User: The target is an HTH hxlR-type domain-containing protein from Sulfolobales: MRVSKSKKPTEICPIVSAIAIIGSEPKLLTIRYLLDGPKRFNELQRLTSLSSKTLSKTLKELENHGIVERKIINSHPIVAVYELTDKGKDLKRVFDELRRWGEKFALTKIAVMNSIRVNQEF

The starting design is a 67-residue minibinder: SSAKLERLLINLLAIMMMRVDLLDQLRKAKPRLSPEKHKAIKDKRHKEFDAAEAEARKAIAEEAAKQ

Here is the predicted structure of the unmutated complex.
Amino acid sequence: MRVSKSKKPTEICPIVSAIAIIGSEPKLLTIRYLLDGPKRFNELQRLTSLSSKTLSKTLKELENHGIVERKIINSHPIVAVYELTDKGKDLKRVFDELRRWGEKFALTKIAVMNSIRVNQEF
Amino acid sequence: SSAKLERLLINLLAIMMMRVDLLDQLRKAKPRLSPEKHKAIKDKRHKEFDAAEAEARKAIAEEAAKQ
């Protein structure tokens, strides 16, 4: 779509835009755990196993896209949490539909690997 | 051709979500696994997902070049 045989200008696919916003393992892991509710930085670091540098960068990027926000929930001592915005919470439906689609249509090799190996190894 | 590219992009994102789901299940299973087995499973699954993503990205690049 960026390059076309027609003379029409190249257009950015909305899916490419979505992938640019949420399409990395650090971002997906962080969002996944925030779907369970607000988390402190150290809680997210433990759950995601991301380095402090990577998690800080990831949270900043998600904040910049309006998906995550940081809130102060106590001032004595100062306690800050990260949580999903309303825009970020809408991603639950996106994640659920992607799982269904992948299981149904496009991820046969990986879906079989996940089903068989998860059952055998856990 | 636009529809095909969209399906390939959705497939890539779904592969990424499957990795996230596996990693969460592996984290929940960690107390039942030795540290060595946990690491071995994690490393092997990452390798498998890396290959699947590379294949998906190649298909996307080939389709985009046709546009």
């Amino acid at each position: 779509m960026r390059v076309s045989k027609s003379k029409k200008p190249t257009e950015i696919c909305p899916i490419v835009s979505a992938i640019a916003i949420i399409g990395s393992e650090p971002k997906l892991l962080t969002i996944r755990y925030l779907l369970d509710g607000p988390k402190r930085f150290n809680e997210l670091q433990r759950l995601t196993s991301l380095s402090s540098k990577t998690l800080s960068k990831t949270l900043k990027e998600l904040e910049n896209h309006g998906i995550v926000e940081r809130k102060i929930i106590n001032s004595h001592p100062i306690v800050a949490v990260y949580e999903l915005t309303d825009k970020g919470k809408d991603l639950k439906r996106v994640f659920d539909e992607l799982r269904r689609w992948g299981e149904k249509f496009a991820l046969t090799k990986i879906a079989v690997m996940n089903s068989i190996r998860v059952n055998q190894e856990f | 051709s636009s529809a095909k590219l969209e399906r390939l992009l959705i497939n890539l994102l779904a592969i990424m979500m499957m990795r996230v789901d596996l990693l969460d299940q592996l984290r929940k299973a960690k107390p039942r696994l030795s540290p060595e087995k946990h690491k071995a499973i994690k490393d092997k699954r990452h390798k498998e997902f890396d290959a699947a993503e590379a294949e998906a990205r190649k298909a996307i690049a080939e389709e985009a070049a046709k546009q």

How does it sit on the target?

Advisor: Its placement is uncertain, so none of its residues can be assigned a partner on the target. All structures and binding outcomes here are computed, not measured.

User: What does p.Leu13Glu do in the binder's first helix?

Advisor: The swap is computed to be unfavorable. The variant has no reliable placement either, so contacts cannot explain why. The starting design remains the template, meaning the best design so far, on which each trial is built and against which it is judged.

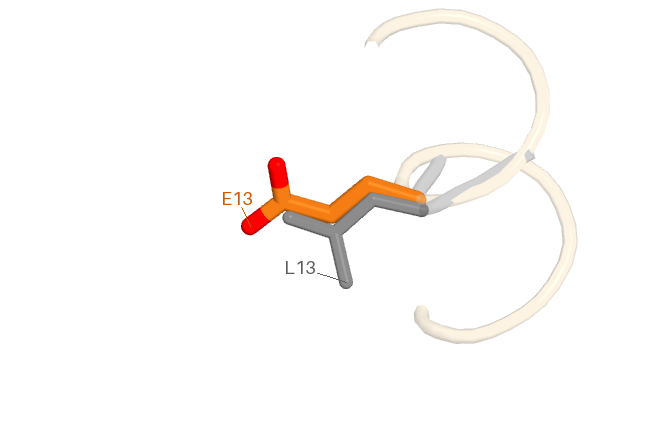
Close-up of p.Leu13Glu with the old binder laid onto the new pose, old side chain gray and new orange; target residues, otherwise blue, are too distant to be drawn. Each close-up shows one of several predicted models, with close polar atoms joined by dashes; only those that persist from model to model count as bonds in the text.

User: What about p.Asp21Glu and p.Asp24Glu in the first helix, with p.Glu48Lys in the second?

Advisor: This variant is expected to be a weaker binder, and its position stays unresolved. Two acidic side chains lengthen and another reverses charge, but their effects cannot be separated.

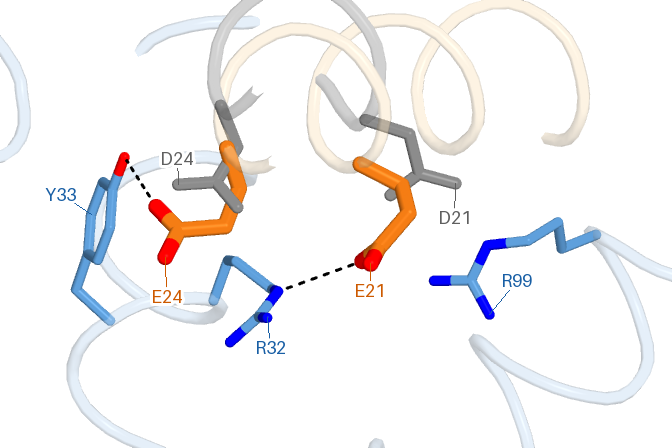
The swaps p.Asp21Glu and p.Asp24Glu, with target Arg32, Tyr33 and Arg99.

User: And p.Ile15Leu, p.Met18Ser and p.Arg19Gly, all in the first helix?

Advisor: Together they are computed to be unfavorable, again without a dependable pose. Serine and glycine generally support a helix poorly, which may contribute.

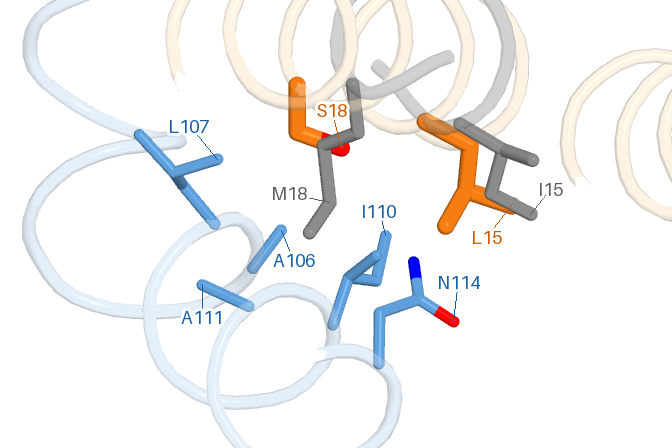
The swaps p.Met18Ser and p.Ile15Leu, with target residues including Leu107, Ile110 and Asn114.

User: How does p.Ala14Tyr fare in that helix?

Advisor: A weaker binder is expected. A methyl group gives way to a large aromatic ring, but with the placement unsettled, the cause is unclear.

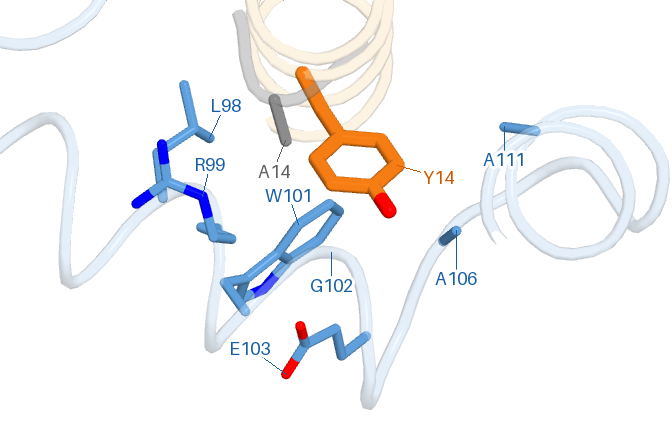
The swap p.Ala14Tyr, with target residues including Leu98, Arg99, Trp101 and Gly102.

User: What happens with p.Met17Lys, one turn along?

Advisor: It is computed to be unfavorable. No trustworthy pose emerges, though a charge may be unwelcome in place of a hydrophobic side chain here.

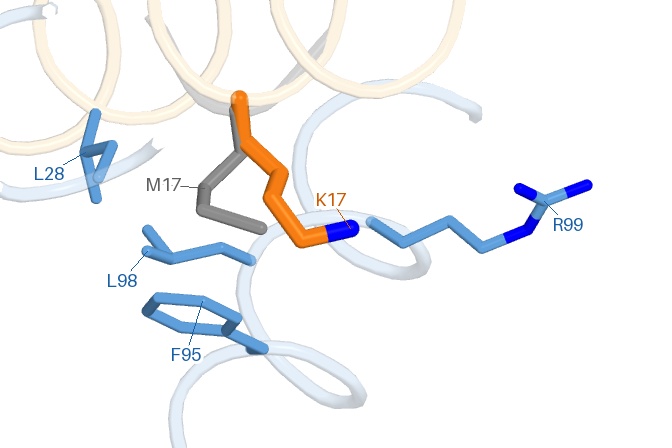
The swap p.Met17Lys, with target Leu28, Phe95, Leu98 and Arg99.

User: And p.Arg7Val, early in the same helix?

Advisor: That variant is expected to be a weaker binder too. There are no reliable contacts to interpret; valine's modest helix-forming tendency is one possible cause.

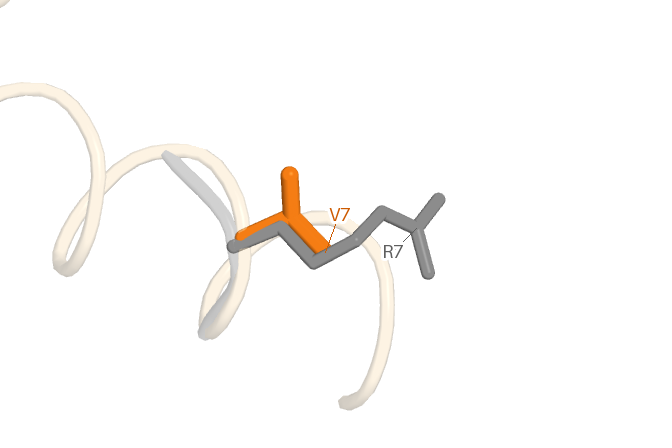
The swap p.Arg7Val, with the old binder laid onto the new pose and no target residue near enough to draw.

User: Suppose a trial combines p.Ile10Leu and p.Met18Phe in the first helix with p.Lys44Arg in the second.

Advisor: The combination is computed to be roughly neutral, so the template stays. It does settle into a defined pose. Binder Leu10 rests against target Ile15, Leu98 and Trp101, binder Phe18 lies over target Arg99, Gly102 and Glu103, and binder Arg44 forms a salt bridge with target Glu121. Plausible contacts alone do not guarantee a predicted gain.

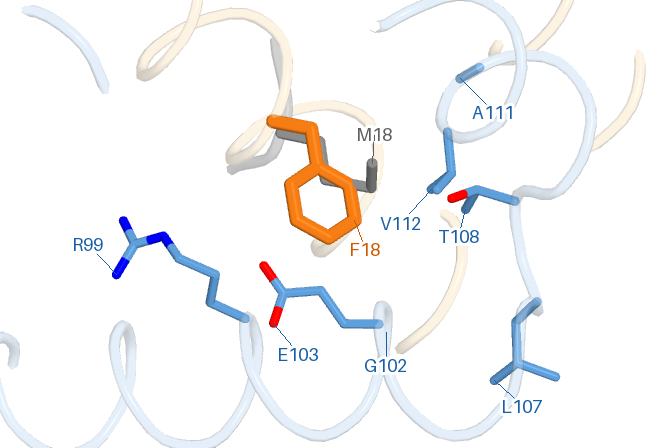
The swap p.Met18Phe, with target residues including Arg99, Gly102 and Glu103.

User: What about p.Pro31Asp, at the end of the first helix?

Advisor: This swap is computed to be unfavorable. The binder cannot be placed with confidence, leaving the result unexplained.

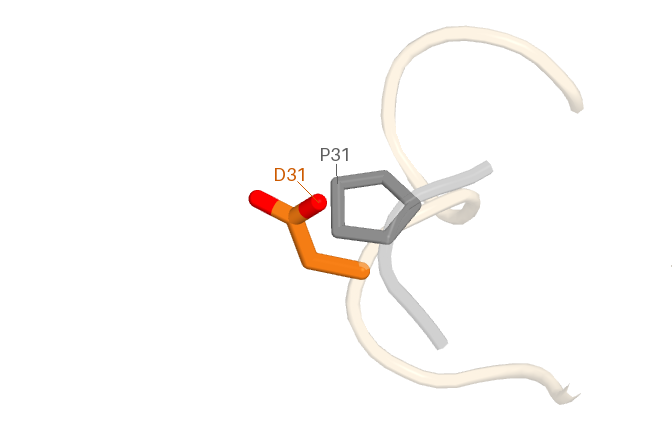
The swap p.Pro31Asp, with no target residue close enough to draw.

User: How does p.Met17Leu do?

Advisor: Met17 has no assignable partners in the template. With leucine there, the design is expected to be a stronger binder and becomes the new template. It takes a defined pose, with binder Leu17 nestled against target Phe95, Leu98 and Arg99. A compact, branched hydrocarbon probably suits this largely hydrophobic patch better than flexible methionine or charged lysine.

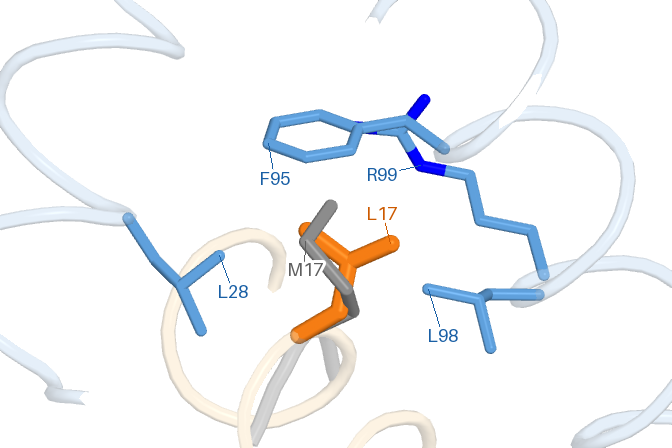
The swap p.Met17Leu, with target Leu28, Phe95, Leu98 and Arg99.

User: On that template, what does p.Asp21Ser do?

Advisor: Binder Asp21 lies against target Arg99 and forms a salt bridge with it. The swap is computed to be strongly unfavorable, and the pose becomes uncertain again. Losing the charge pair is the likely reason, since serine is neutral. Glutamate kept the charge in an earlier losing trial, but came with other swaps on a different template.

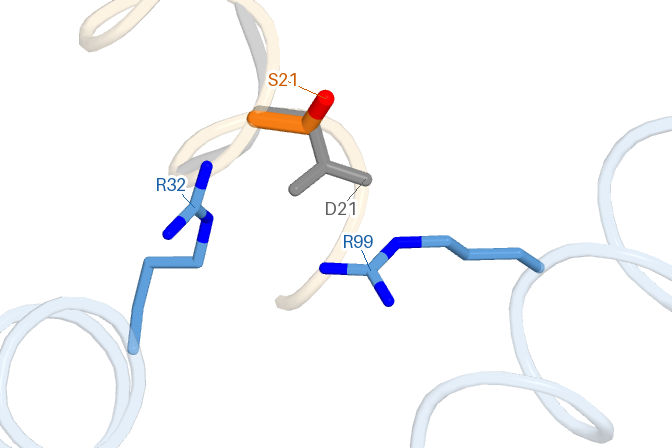
The p.Asp21Ser variant laid onto the earlier design's pose, with target Arg32 and Arg99.

User: And p.Ala14Ile, p.Asp21Tyr and p.Glu48Ile together?

Advisor: Binder Ala14 grazes target Leu98, Trp101, Gly102 and Leu107, Asp21 pairs with target Arg99, and Glu48 just reaches target Asn114. The variant is expected to be a much weaker binder and has no dependable placement. Removing the Asp21 salt bridge may again matter, although either isoleucine could share the blame.

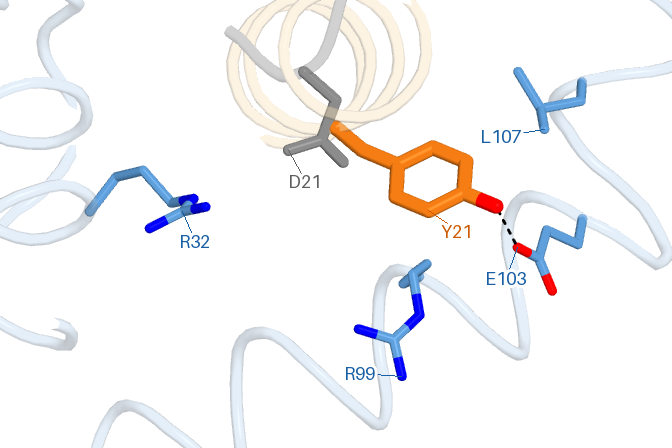
The swap p.Asp21Tyr, with target Arg32, Arg99, Glu103 and Leu107.

User: What does p.Asp24Tyr do?

Advisor: Binder Asp24 forms a salt bridge with target Arg32, and both touches and hydrogen-bonds to target Tyr33. Replacing it is computed to be strongly favorable, so Tyr24 joins Leu17 in the template.

The ring lies against target Arg32, Tyr33 and Asp36, with a hydrogen bond to Asp36. Its broad surface and polar tip probably suit this site better than an acidic side chain. Elsewhere, binder Leu23 gains contact with target Leu29, and binder Arg27 hydrogen-bonds to the backbone of target Arg46. Binder Ile15 and Met18 leave target Leu107, and Met16 leaves target Leu28, so a shift in seating may contribute.

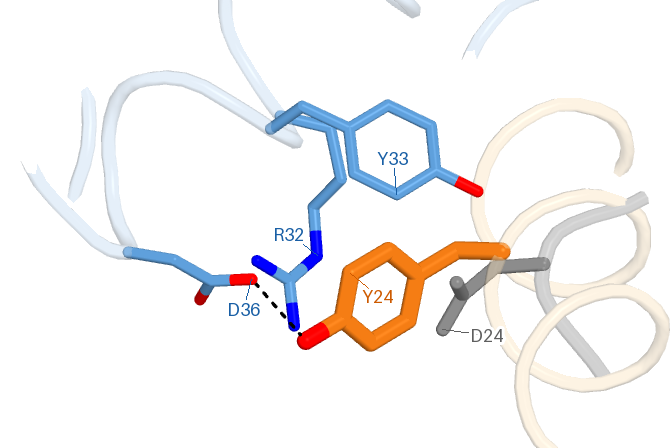
The swap p.Asp24Tyr, with target Arg32, Tyr33 and Asp36.

User: What about p.Leu22Lys, also in the first helix?

Advisor: Binder Leu22 sits against target Val118. With lysine, a much weaker binder is expected. Lys22 finds no consistent partner, suggesting that the hydrophobic contact matters. Binder Leu17 also loses target Arg99, and Met18 loses target Gly102. New contacts from binder Met16 and Leu17 to target Leu28, and a hydrogen bond from binder Lys42 to target Ser49, apparently do not compensate.

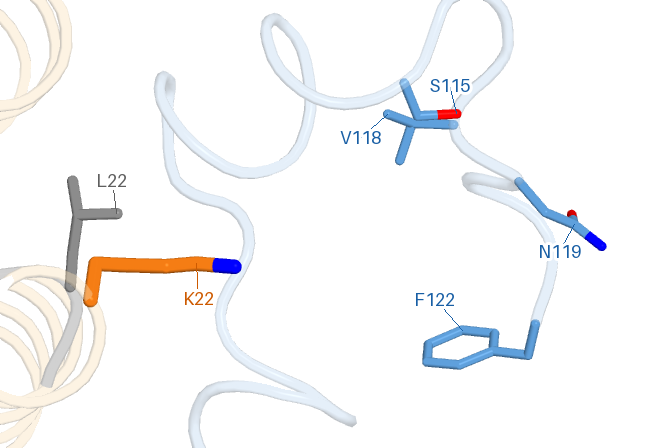
The swap p.Leu22Lys, with target Ser115, Val118, Asn119 and Phe122.

User: And p.Arg19Tyr?

Advisor: Binder Arg19 makes a salt bridge with target Glu25. The swap is computed to be strongly unfavorable. Tyrosine still touches Glu25 but cannot pair with its charge. That loss probably outweighs the contacts gained by binder Ile15 with target Leu107, and by binder Met18 with target Leu107 and Ile110.

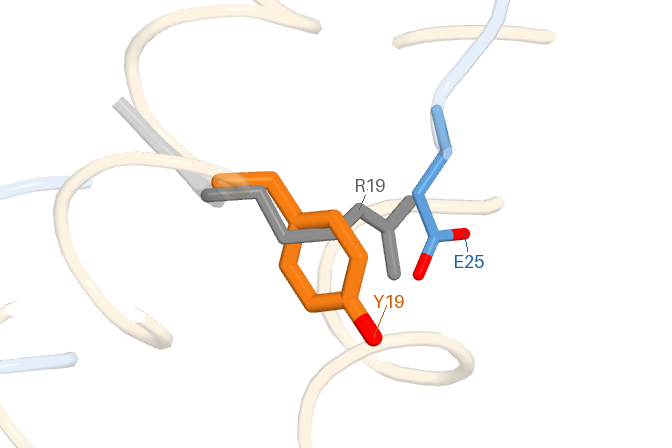
The swap p.Arg19Tyr, with target Glu25.

User: How does a trial of p.Leu9Met, p.Ile10Leu and p.Ala14Tyr turn out?

Advisor: In the template's first helix, Leu9 touches target Ile19, Ile10 meets target Ile15 and Trp101, and Ala14 only brushes target Leu98, Trp101 and Gly102. The variant is expected to be a stronger binder, and all three swaps enter the template.

Met9 reaches target Val16 as well as Ile19, Leu10 keeps the same partners, and Tyr14 settles against target Leu98, Arg99 and Gly102. Binder Met18 moves from target Gly102 to Arg99, while binder Asp21 loses its packing there but keeps the salt bridge. Fuller surface coverage may explain the gain, though no single swap can be credited. Tyr14 alone was unfavorable in the starting design, so its effect may depend on its neighbors.

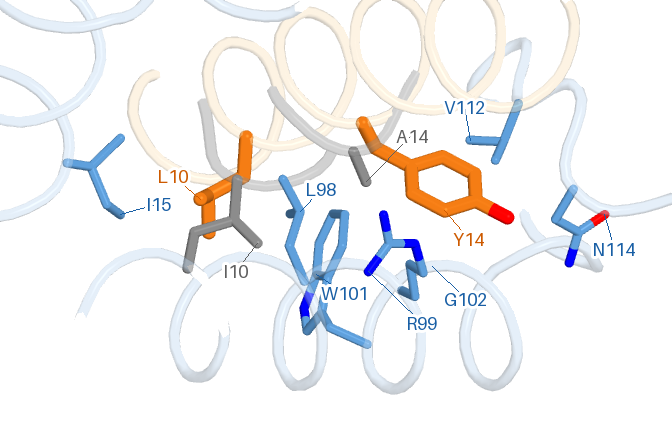
The swaps p.Ala14Tyr and p.Ile10Leu, with target residues including Ile15, Leu98, Arg99 and Trp101.

User: What does p.Val20Ile do?

Advisor: Binder Val20, in the first helix, fits against target Leu28, Leu29 and Arg32. The swap is computed to be strongly unfavorable. Isoleucine keeps those partners and adds target Glu25, while binder Asn11 gains target Leu107 and binder Met16 gains target Leu28. The contacts do not explain the drop; perhaps the extra carbon crowds a snug site.

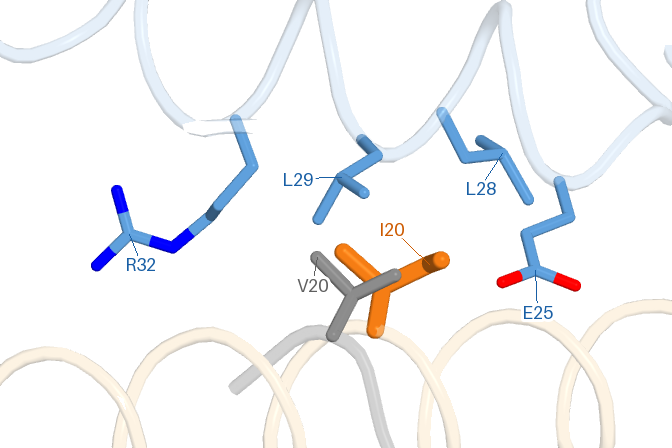
The swap p.Val20Ile, with target Glu25, Leu28, Leu29 and Arg32.

User: Which design is best overall?

Advisor: The template carrying p.Leu9Met, p.Ile10Leu, p.Ala14Tyr, p.Met17Leu and p.Asp24Tyr has a confidently predicted interface and is expected to be a much stronger binder than the start. Its sequence is: SSAKLERLMLNLLYIMLMRVDLLYQLRKAKPRLSPEKHKAIKDKRHKEFDAAEAEARKAIAEEAAKQ

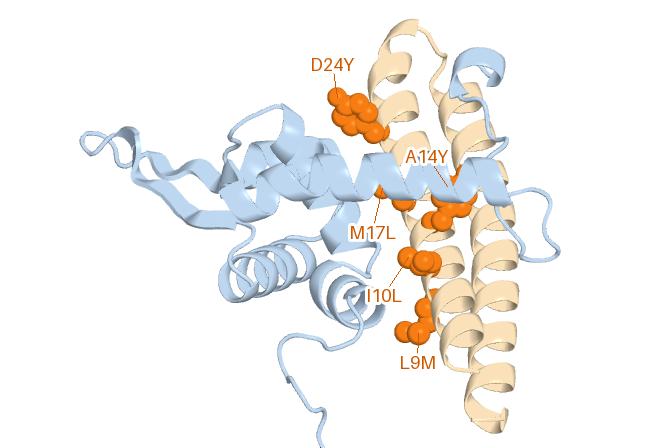
The whole final complex, with the target pale blue, the binder pale orange and side chains that differ from the start as orange spheres.

User: What does this target want from a binder?

Advisor: The predictions favor one long helix carrying most of the interface. Leucine suits binder position 17, against target Phe95, Leu98 and Arg99, and tyrosine suits position 24, against target Arg32, Tyr33 and Asp36. Binder Met9, Leu10 and Tyr14 are favored as a group and, with Leu13, cover the hydrophobic surface around target Ile15, Ile19, Leu98 and Trp101. Binder Val20 and Leu22 add nonpolar contacts, while two charge pairs appear important: binder Arg19 with target Glu25, and binder Asp21 with target Arg99.

The predictions disfavor removing either of those pairs, putting glutamate at binder position 13 or lysine at 17 or 22, and enlarging Val20 even to isoleucine.